Mutating a minibinder against a MarR family regulator

The target is a DNA-binding transcriptional regulator of the MarR family, from Actinomycetes. The binding site combines helical surface with the loops beside it, and the binder is a helical miniprotein of 68 residues.

Target sequence: MNQQRQRVLDGLRELAAIQSELGRRYARSRQMHPTDAAAIVEIITAEEHGRPLTPARLAERIGLTTGATSILLNRLEDAGHIVRTRENSDRRIVTLHSTPDIRADADDYYEPLAHRLDAALHDHSPAELALIEATVDRLRSTINAYLEDPR

Starting binder sequence: PETLESAVDFFEELLRGAREPAAKLAAVGDDDELEREVRHRLRLAADEMEWSIERYPGAEERFRRVLQ

Backbone model:
């Protein structure tokens, strides 16, 4: 493998690990169960991307059993952090949505970092940003295709 | 409220979910994916327990009972 391409992939892997640490810090700052905080971040992120998670997809993302997922979702709902919504197109499908209060809380915690990340990208030209975006999309699509490959 | 109880139930469910992969790993002897799955479930369970012990009176004894 080319050393520069290898360094890019290593950097993306390290970035993902750092994002996990940010989630644990969010949990401690809000005196929240660490797994609950991780779930909230996943639910908010999926909503922002226009693809709200089902309970099964959340369980896959965090590595939970069905029973553990049920317990977690019940306490997140009881705490007023999420609501479960049935899809109009198929009432058997349940999707998970953050409440305005928890979304505002997460925004308050993560917004200072978002501003710093935006500033870090400020000196990039539109063409450079388009290349980065296209590269990230290509890598994401490649990994998703690999995960969906039946074997 | 039953906040400690939900933490104990969550812990127990994660341990229960680790039983089958752990048994398969013991039977096969060496499987990186099974080992990673077991370690992940146990890590989440440990995180829940550690967090709860710091917050809830009597939590340590409750978790000890589940481990027995």
């Amino acid at each position: 493998m080319n050393q520069q391409r290898q360094r890019v992939l290593d950097g993306l892997r390290e970035l993902a690990a750092i994002q996990s640490e940010l989630g644990r810090r969010y949990a401690r700052s809000r005196q929240m169960h660490p797994t609950d905080a991780a779930a909230i971040v996943e639910i908010i992120t999926a909503e922002e991307h226009g693809r709200p998670l089902t309970p099964a997809r959340l369980a896959e993302r965090i590595g939970l059993t069905t029973g553990a997922t049920s317990i977690l979702l019940n306490r997140l709902e009881d705490a007023g952090h999420i609501v479960r919504t049935r899809e109009n197109s198929d009432r058997r499908i349940v999707t998970l949505h953050s409440t305005p209060d928890i979304r505002a809380d997460a925004d308050d915690y993560y917004e200072p970092l978002a501003h710093r990340l935006d500033a870090a990208l400020h000196d990039h030209s539109p063409a450079e940003l388009a290349l980065i975006e296209a590269t990230v999309d290509r890598l994401r699509s490649t990994i998703n295709a690999y995960l969906e490959d039946p074997r | 409220p039953e906040t400690l109880e939900s933490a104990v139930d969550f812990f127990e469910e994660l341990l229960r979910g680790a039983r089958e992969p752990a048994a398969k790993l013991a039977a096969v002897g060496d499987d990186d994916e099974l080992e990673r799955e077991v370690r992940h479930r146990l890590r989440l369970a440990a995180d829940e327990m550690e967090w709860s012990i710091e917050r809830y009176p009597g939590a340590e004894e409750r978790f000890r009972r589940v481990l027995q």

On the target, a loop from Q31 to H33 leads into helical P34 and T35, with R24 nearby. Another loop, G63 to T65, links I62 to a helix bearing G67, A68, I71, L72 and R75. At the start, the binder's first helix presents F10, E13 and L14 to this site, and its second presents H40, E48 and W51.

All structures and outcomes here are computed predictions, and none has been confirmed by experiment. Each round mutates the parent sequence, meaning the best design so far. Mutated positions always belong to the binder.

Round 1. The mutations are R41→P, E48→R and E54→I, all in the second helix. R41 grazes the target's G63–T65 loop, E48 hydrogen-bonds to target H33 and forms a salt bridge with R75, and E54 has no stable contact. With the parent sequence as the baseline, the set sharply lowers predicted affinity. No reliable binding arrangement emerges. Proline may disrupt the helix, and arginine may be repelled by target R75, but these effects cannot be separated.

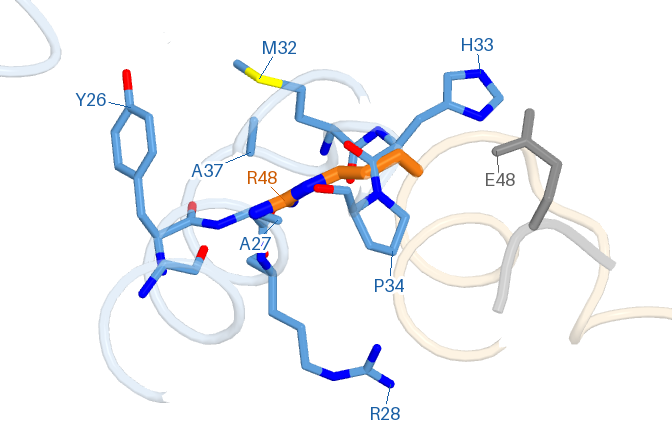
E48→R is overlaid on the parent pose near target M32, H33 and P34, with the old side chain gray, the new one orange and target residues blue. Only one of the repeated predictions is pictured each time, with dashes for its possible hydrogen bonds; the text counts only contacts that most of the models share.

Round 2. S6→D and S52→L replace serines that brush the target, S6 at I71 and R75, and S52 at H33. The sequence containing both is predicted to bind more tightly and becomes the parent. Neither new residue makes a lasting contact. Elsewhere, binder E2 gains a salt bridge to target R75 and F10 packs against that arginine, while F10 loses target L64, L14 loses its packing with A68, and H40 its packing with G63. The benefit may come indirectly from this resettling.

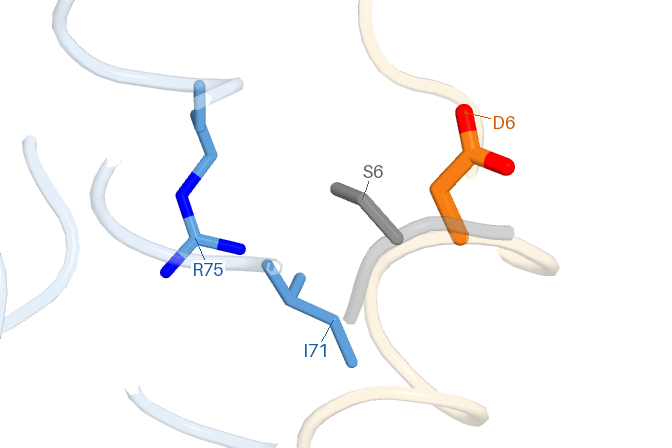
S6→D is shown with target I71 and R75.

Round 3. E2→Q accompanies F10→I. Near the binder's N-terminus, E2 hydrogen-bonds to target H33 and pairs with R75, while F10 lies against T35, A68, I71 and R75. The pair, compared with the parent sequence, is predicted to reduce affinity greatly. The complex has no dependable pose. Removing the charge or exchanging a flat ring for a shorter, branched side chain could each be responsible.

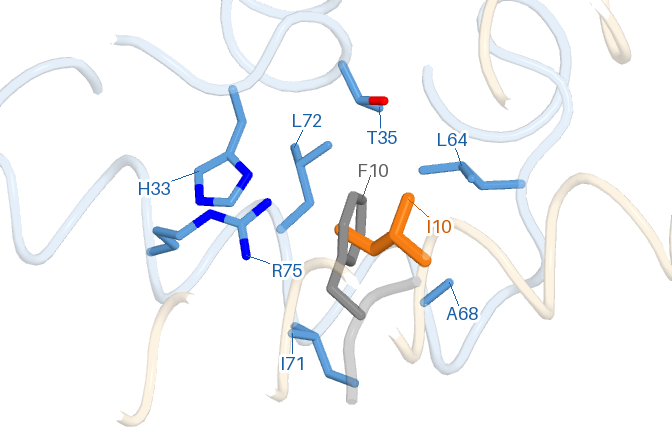
F10→I is shown among target T35, A68, I71, L72 and R75.

Round 4. F10→Y alone adds a hydroxyl to the ring that rests on target T35, A68, I71 and R75. Against the parent sequence, it steeply lowers predicted affinity, and the binder can no longer be placed with confidence. The likely explanation is a snug, largely nonpolar pocket, where a hydroxyl lacks either room or a hydrogen-bonding partner.

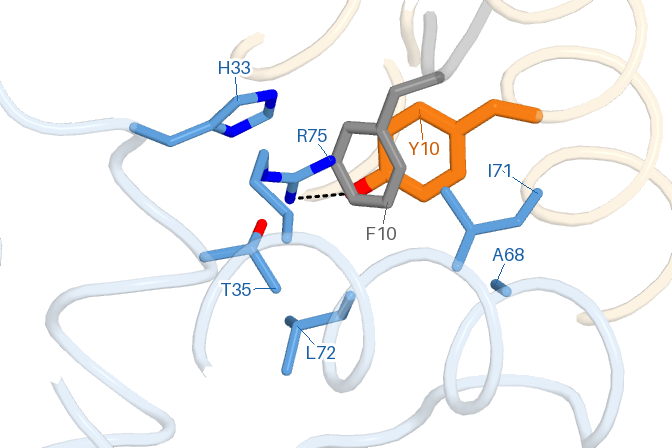
F10→Y is shown with target T35, A68, I71 and R75.

Round 5. F10→H is combined with E13→G and L44→I. F10 occupies its pocket, E13 lies against target A68 and I71, and L44 skims T35 and I62–L64. The sequence containing these mutations is predicted to bind far more loosely, with no well-defined pose. Histidine's polar ring may suit the pocket poorly, although glycine also removes packing and tends to destabilize a helix.

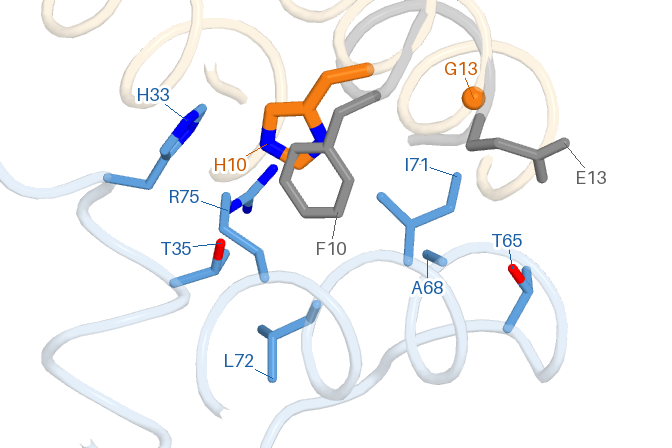
F10→H and E13→G are overlaid on the parent pose near target T35, A68, I71 and R75.

Round 6. The mutations are F10→M, L14→I and E54→D. Beside the pocket-bound F10, L14 lightly touches target L64 and A68, while the distant E54 grazes R28. This combination, compared with the parent sequence, is expected to reduce affinity greatly. Its placement is uncertain. Methionine is nonpolar but lacks a rigid, flat face, so shape may matter at position 10, though the other mutations could contribute.

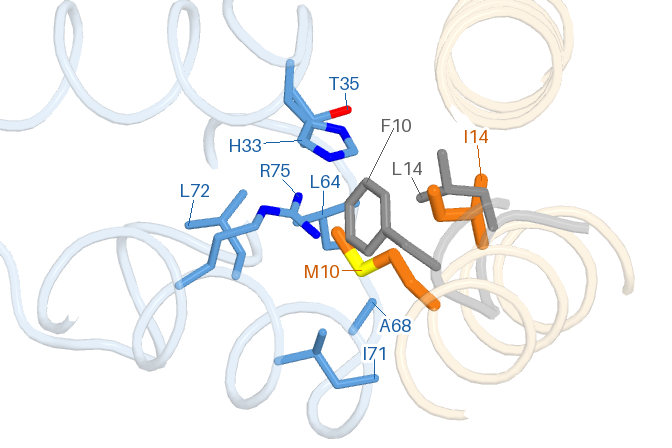
F10→M and L14→I are shown with target T35, L64, A68 and I71.

Round 7. E2→Q is now paired with R41→N. E2 engages target H33 and R75, and R41 only brushes G63 and T65. With the parent sequence as the baseline, the pair lowers predicted affinity by a wide margin and yields no trustworthy pose. Glutamine can hydrogen-bond but cannot form a salt bridge, which makes the lost charge a plausible cause. Asparagine, a weak helix former, is another.

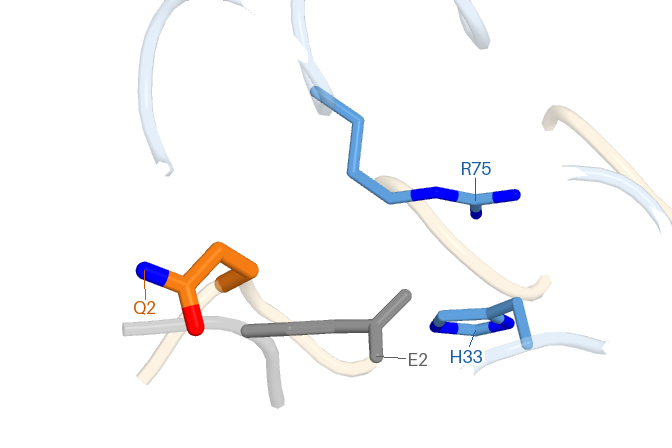
E2→Q is shown beside target H33 and R75.

Round 8. A7→S and H40→S place a serine in each of the first two helices. A7 grazes target H33, and H40 hydrogen-bonds to the backbone of I62. The sequence containing both is predicted to bind more loosely. S7 keeps the faint contact, S40 makes no steady one, and binder E13 slips off target I71. Serine is probably too short to reach the backbone from position 40.

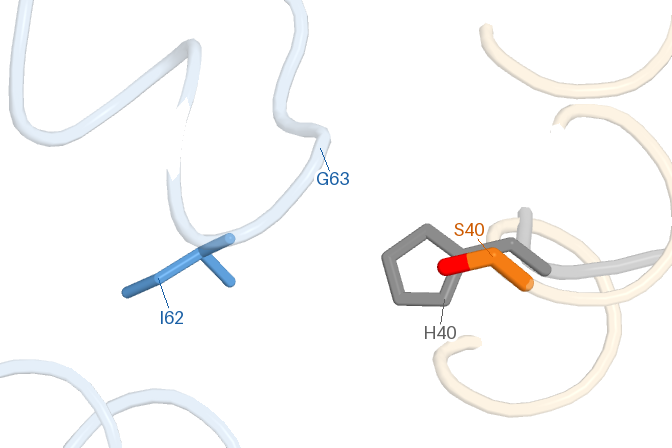
H40→S is shown near target I62 and G63.

Round 9. The mutations are F10→R, E13→Y and E54→Y. F10 and E13 both cover target A68 and I71, while E54 just reaches R28. The set, compared with the parent sequence, is predicted to reduce affinity severely, and no credible arrangement remains. Arginine would bring positive charge into a nonpolar pocket beside target R75, and tyrosine at 13 may crowd the helix, but neither is tested alone.

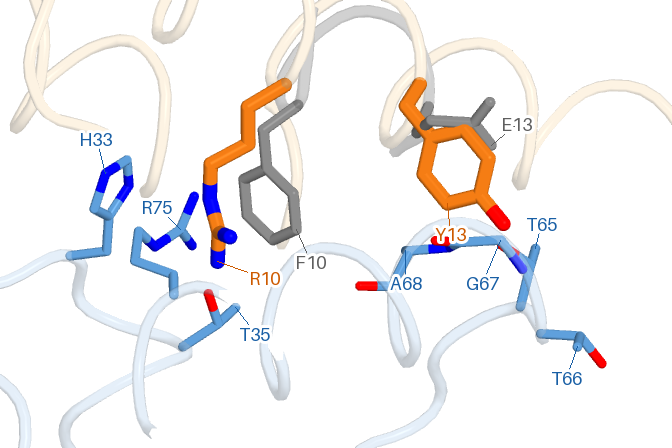
F10→R and E13→Y are overlaid on the parent pose near target T35, G67, A68 and R75.

Round 10. R43→E is paired with E48→Y. R43 sits near the like-charged target R24, and E48 packs against and hydrogen-bonds to H33. Relative to the parent sequence, the pair greatly lowers predicted affinity, leaving the pose unresolved. An acid at 43 should complement R24, so the bulky replacement of E48 is the likelier cause, though this is unproven.

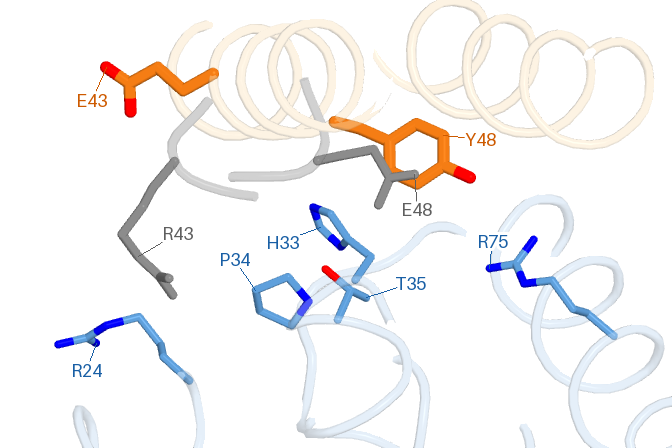
E48→Y and R43→E are shown with target R24, H33, P34, T35 and R75.

Round 11. P21→A, W51→Y and R64→D affect one helix each. Binder P21 and R64 make no stable contact, whereas W51 covers target Q31 through P34 and hydrogen-bonds to the M32 backbone. The sequence containing all three is predicted to bind more tightly and becomes the parent. Y51 still packs against M32, H33 and P34, without Q31 or the hydrogen bond, and binder E13 loses target I71. A21 and D64 remain out of contact. A smaller ring evidently suffices, but the contacts do not explain the gain, which might arise within the binder's own fold.

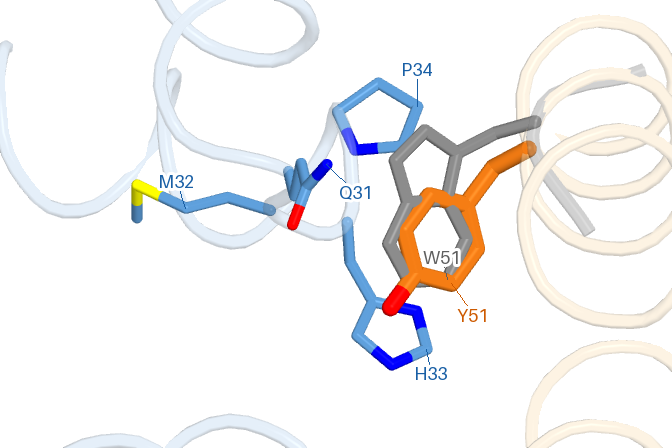
W51→Y is shown against target Q31, M32, H33 and P34.

Round 12. R43→K, D47→L and R55→L all lie in the second helix. R43 is near target R24, D47 rests on P34, and R55 has no lasting partner. These mutations, compared with the parent sequence, are predicted to reduce affinity. K43 retains the like-charge pairing, L47 packs against both R24 and P34, and L55 stays clear. Binder Y51 gains a hydrogen bond to the backbone of target Q31. Contacts increase, so they offer no clear reason for the decline.

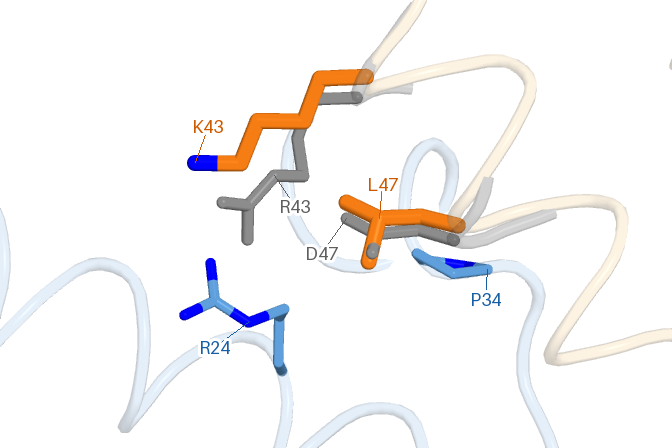
D47→L and R43→K are shown beside target R24 and P34.

Round 13. The mutations are F10→H, E13→D and Y51→R. In the current parent, F10 touches target T35, A68, I71, L72 and R75, E13 hydrogen-bonds to T65 and lies over G67 and A68, and Y51 covers M32 through P34. From this baseline, the set drastically lowers predicted affinity, and the binder finds no convincing position. Both packing rings become more polar while the acid shortens, so no single cause stands out.

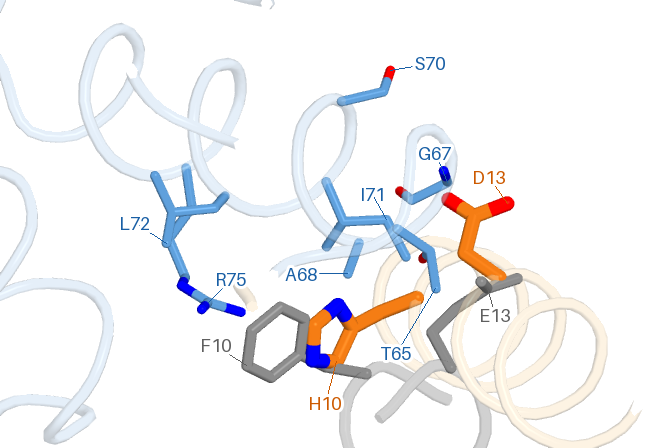
F10→H and E13→D are overlaid on the parent pose near target T65, A68, I71 and L72.

Round 14. H40→R replaces the histidine that hydrogen-bonds to the backbone of target I62. The sequence containing it is predicted to bind with about the same tightness, and the parent is retained. R40 bonds to the backbone of target E60 and R61 instead, and binder L44 gains packing with G63. Together with the serine variant, this suggests that position 40 needs a hydrogen-bond donor with enough reach, while the exact acceptor matters less.

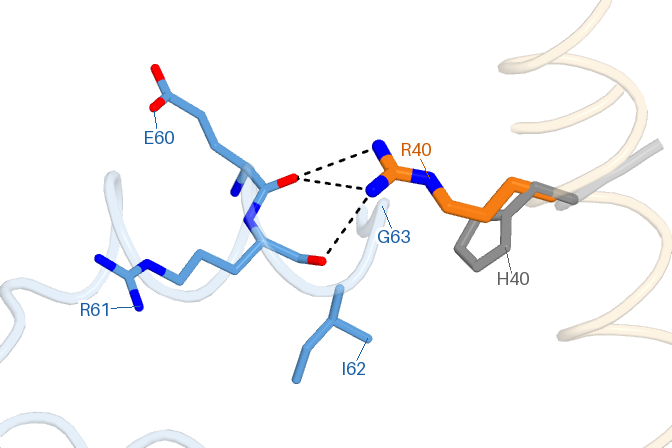
H40→R is shown with target E60, R61, I62 and G63.

Round 15. E13→R reverses the charge of the residue that bonds to target T65 and packs over G67 and A68. This mutation, compared with the parent sequence, is predicted to reduce affinity. R13 gives up those contacts and lies against I71. Glutamate probably fits better because it can accept a hydrogen bond from threonine and complement the partial positive charge at the start of the target helix.

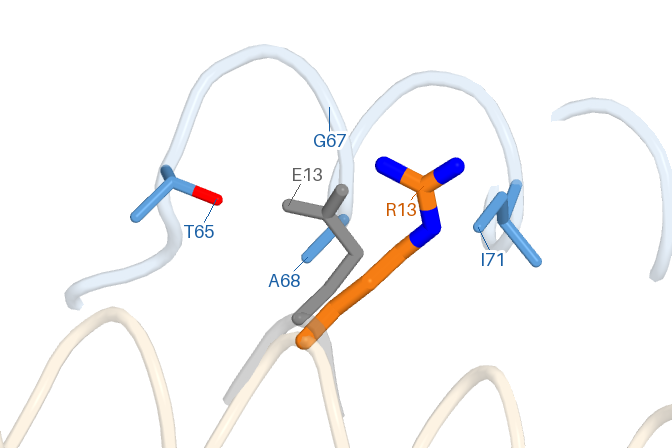
E13→R is shown with target T65, G67, A68 and I71.

Round 16. Y51→Q comes with R55→K. Y51 packs against target M32, H33 and P34, while R55 makes no steady contact. With the parent sequence as the baseline, the pair markedly lowers predicted affinity, and no pose is well supported. The change at 55 is conservative, so the missing ring is the probable cause. Glutamine offers no broad face for the target's histidine and proline.

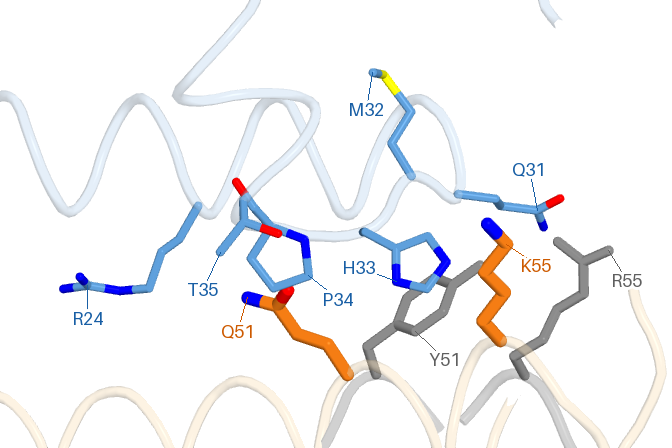
Y51→Q and R55→K are overlaid on the parent pose near target M32, H33 and P34.

Round 17. The mutations are A7→S, R41→M and D47→R. A7 grazes target H33, R41 grazes G63 and T65, and D47 rests on P34. The sequence containing them is predicted to bind with essentially unchanged tightness and is not carried forward. S7 and M41 touch only lightly, and R47 takes over from binder R43 as the like charge near target R24. Binder E13 trades its T65 bond for packing on I71, while H40 gains packing and a backbone hydrogen bond with G63. Gains and losses may cancel, and the tolerance of S7 points further toward H40→S as the liability in round 8.

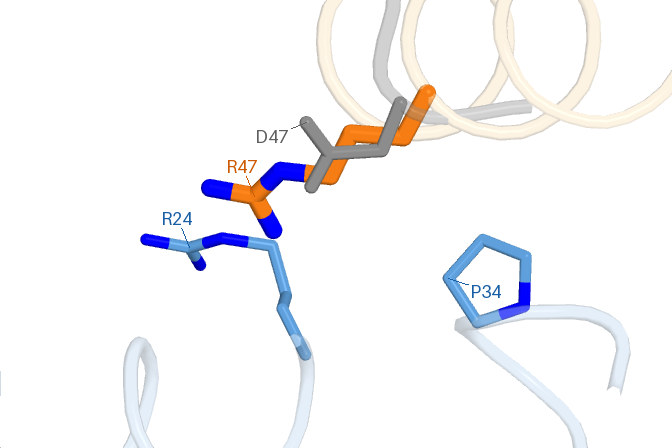
D47→R is shown near target R24 and P34.

Round 18. L52→A trims a second-helix residue that has no stable target contact. The mutation, compared with the parent sequence, is predicted to enhance affinity and is kept. A52 also stays clear of the target. However, binder R41 gains a hydrogen bond to the backbone of target G63, and E48 gains packing with P34 and a bond to the T35 backbone. A small, helix-favoring residue may let this helix seat more closely.

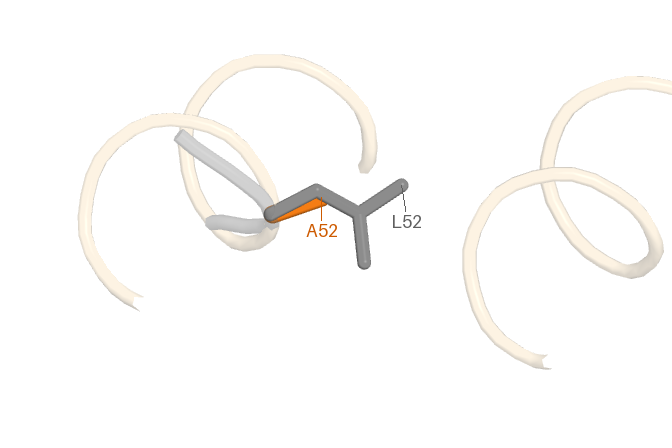
L52→A is shown, with no target residue near enough to be drawn.

The design from round 18 is the best overall, with a confidently modelled interface and far higher predicted affinity than the start. It carries S6→D, P21→A, W51→Y, S52→A (by way of leucine) and R64→D.

Final binder sequence: PETLEDAVDFFEELLRGAREAAAKLAAVGDDDELEREVRHRLRLAADEMEYAIERYPGAEERFDRVLQ

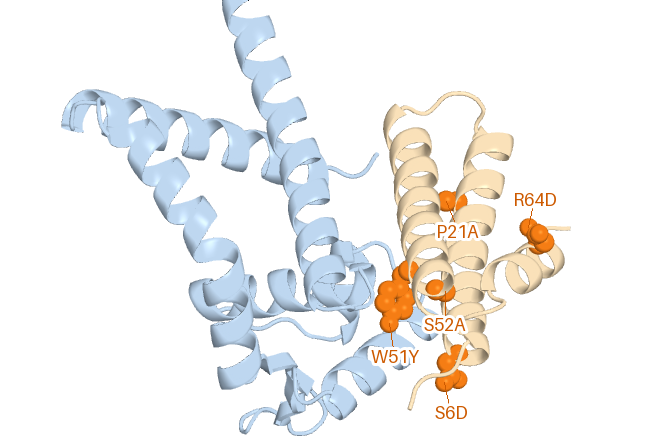
The final complex shows the target in pale blue and the binder in pale orange, with side chains that differ from the start as orange spheres.

The predictions favor a binder built around two aromatic anchors. Position 10 is best served by phenylalanine, packed against target T35, A68, I71, L72 and R75, where even an added hydroxyl is costly. Position 51 appears to need a ring, tyrosine or tryptophan, over target M32, H33 and P34.

Around these anchors, the models favor glutamates: E2 for target H33 and R75, E13 for T65, and E48 for H33 and T35. Only position 13 is tested alone among them. Position 40 suits histidine or arginine, donating a hydrogen bond to the target backbone around I62. In the final model, binder R41 also bonds to target G63, L44 packs against I62, D47 pairs with R24 and E33 bonds to Y146, though the value of each is not isolated.

The predictions argue against replacing F10, removing the ring at 51, reversing the charge at 13, shortening residue 40, or giving up the acids at 2 and 48. Away from direct contact, they prefer alanine to leucine at 52, which suggests that how the binder's helices sit matters alongside what they touch.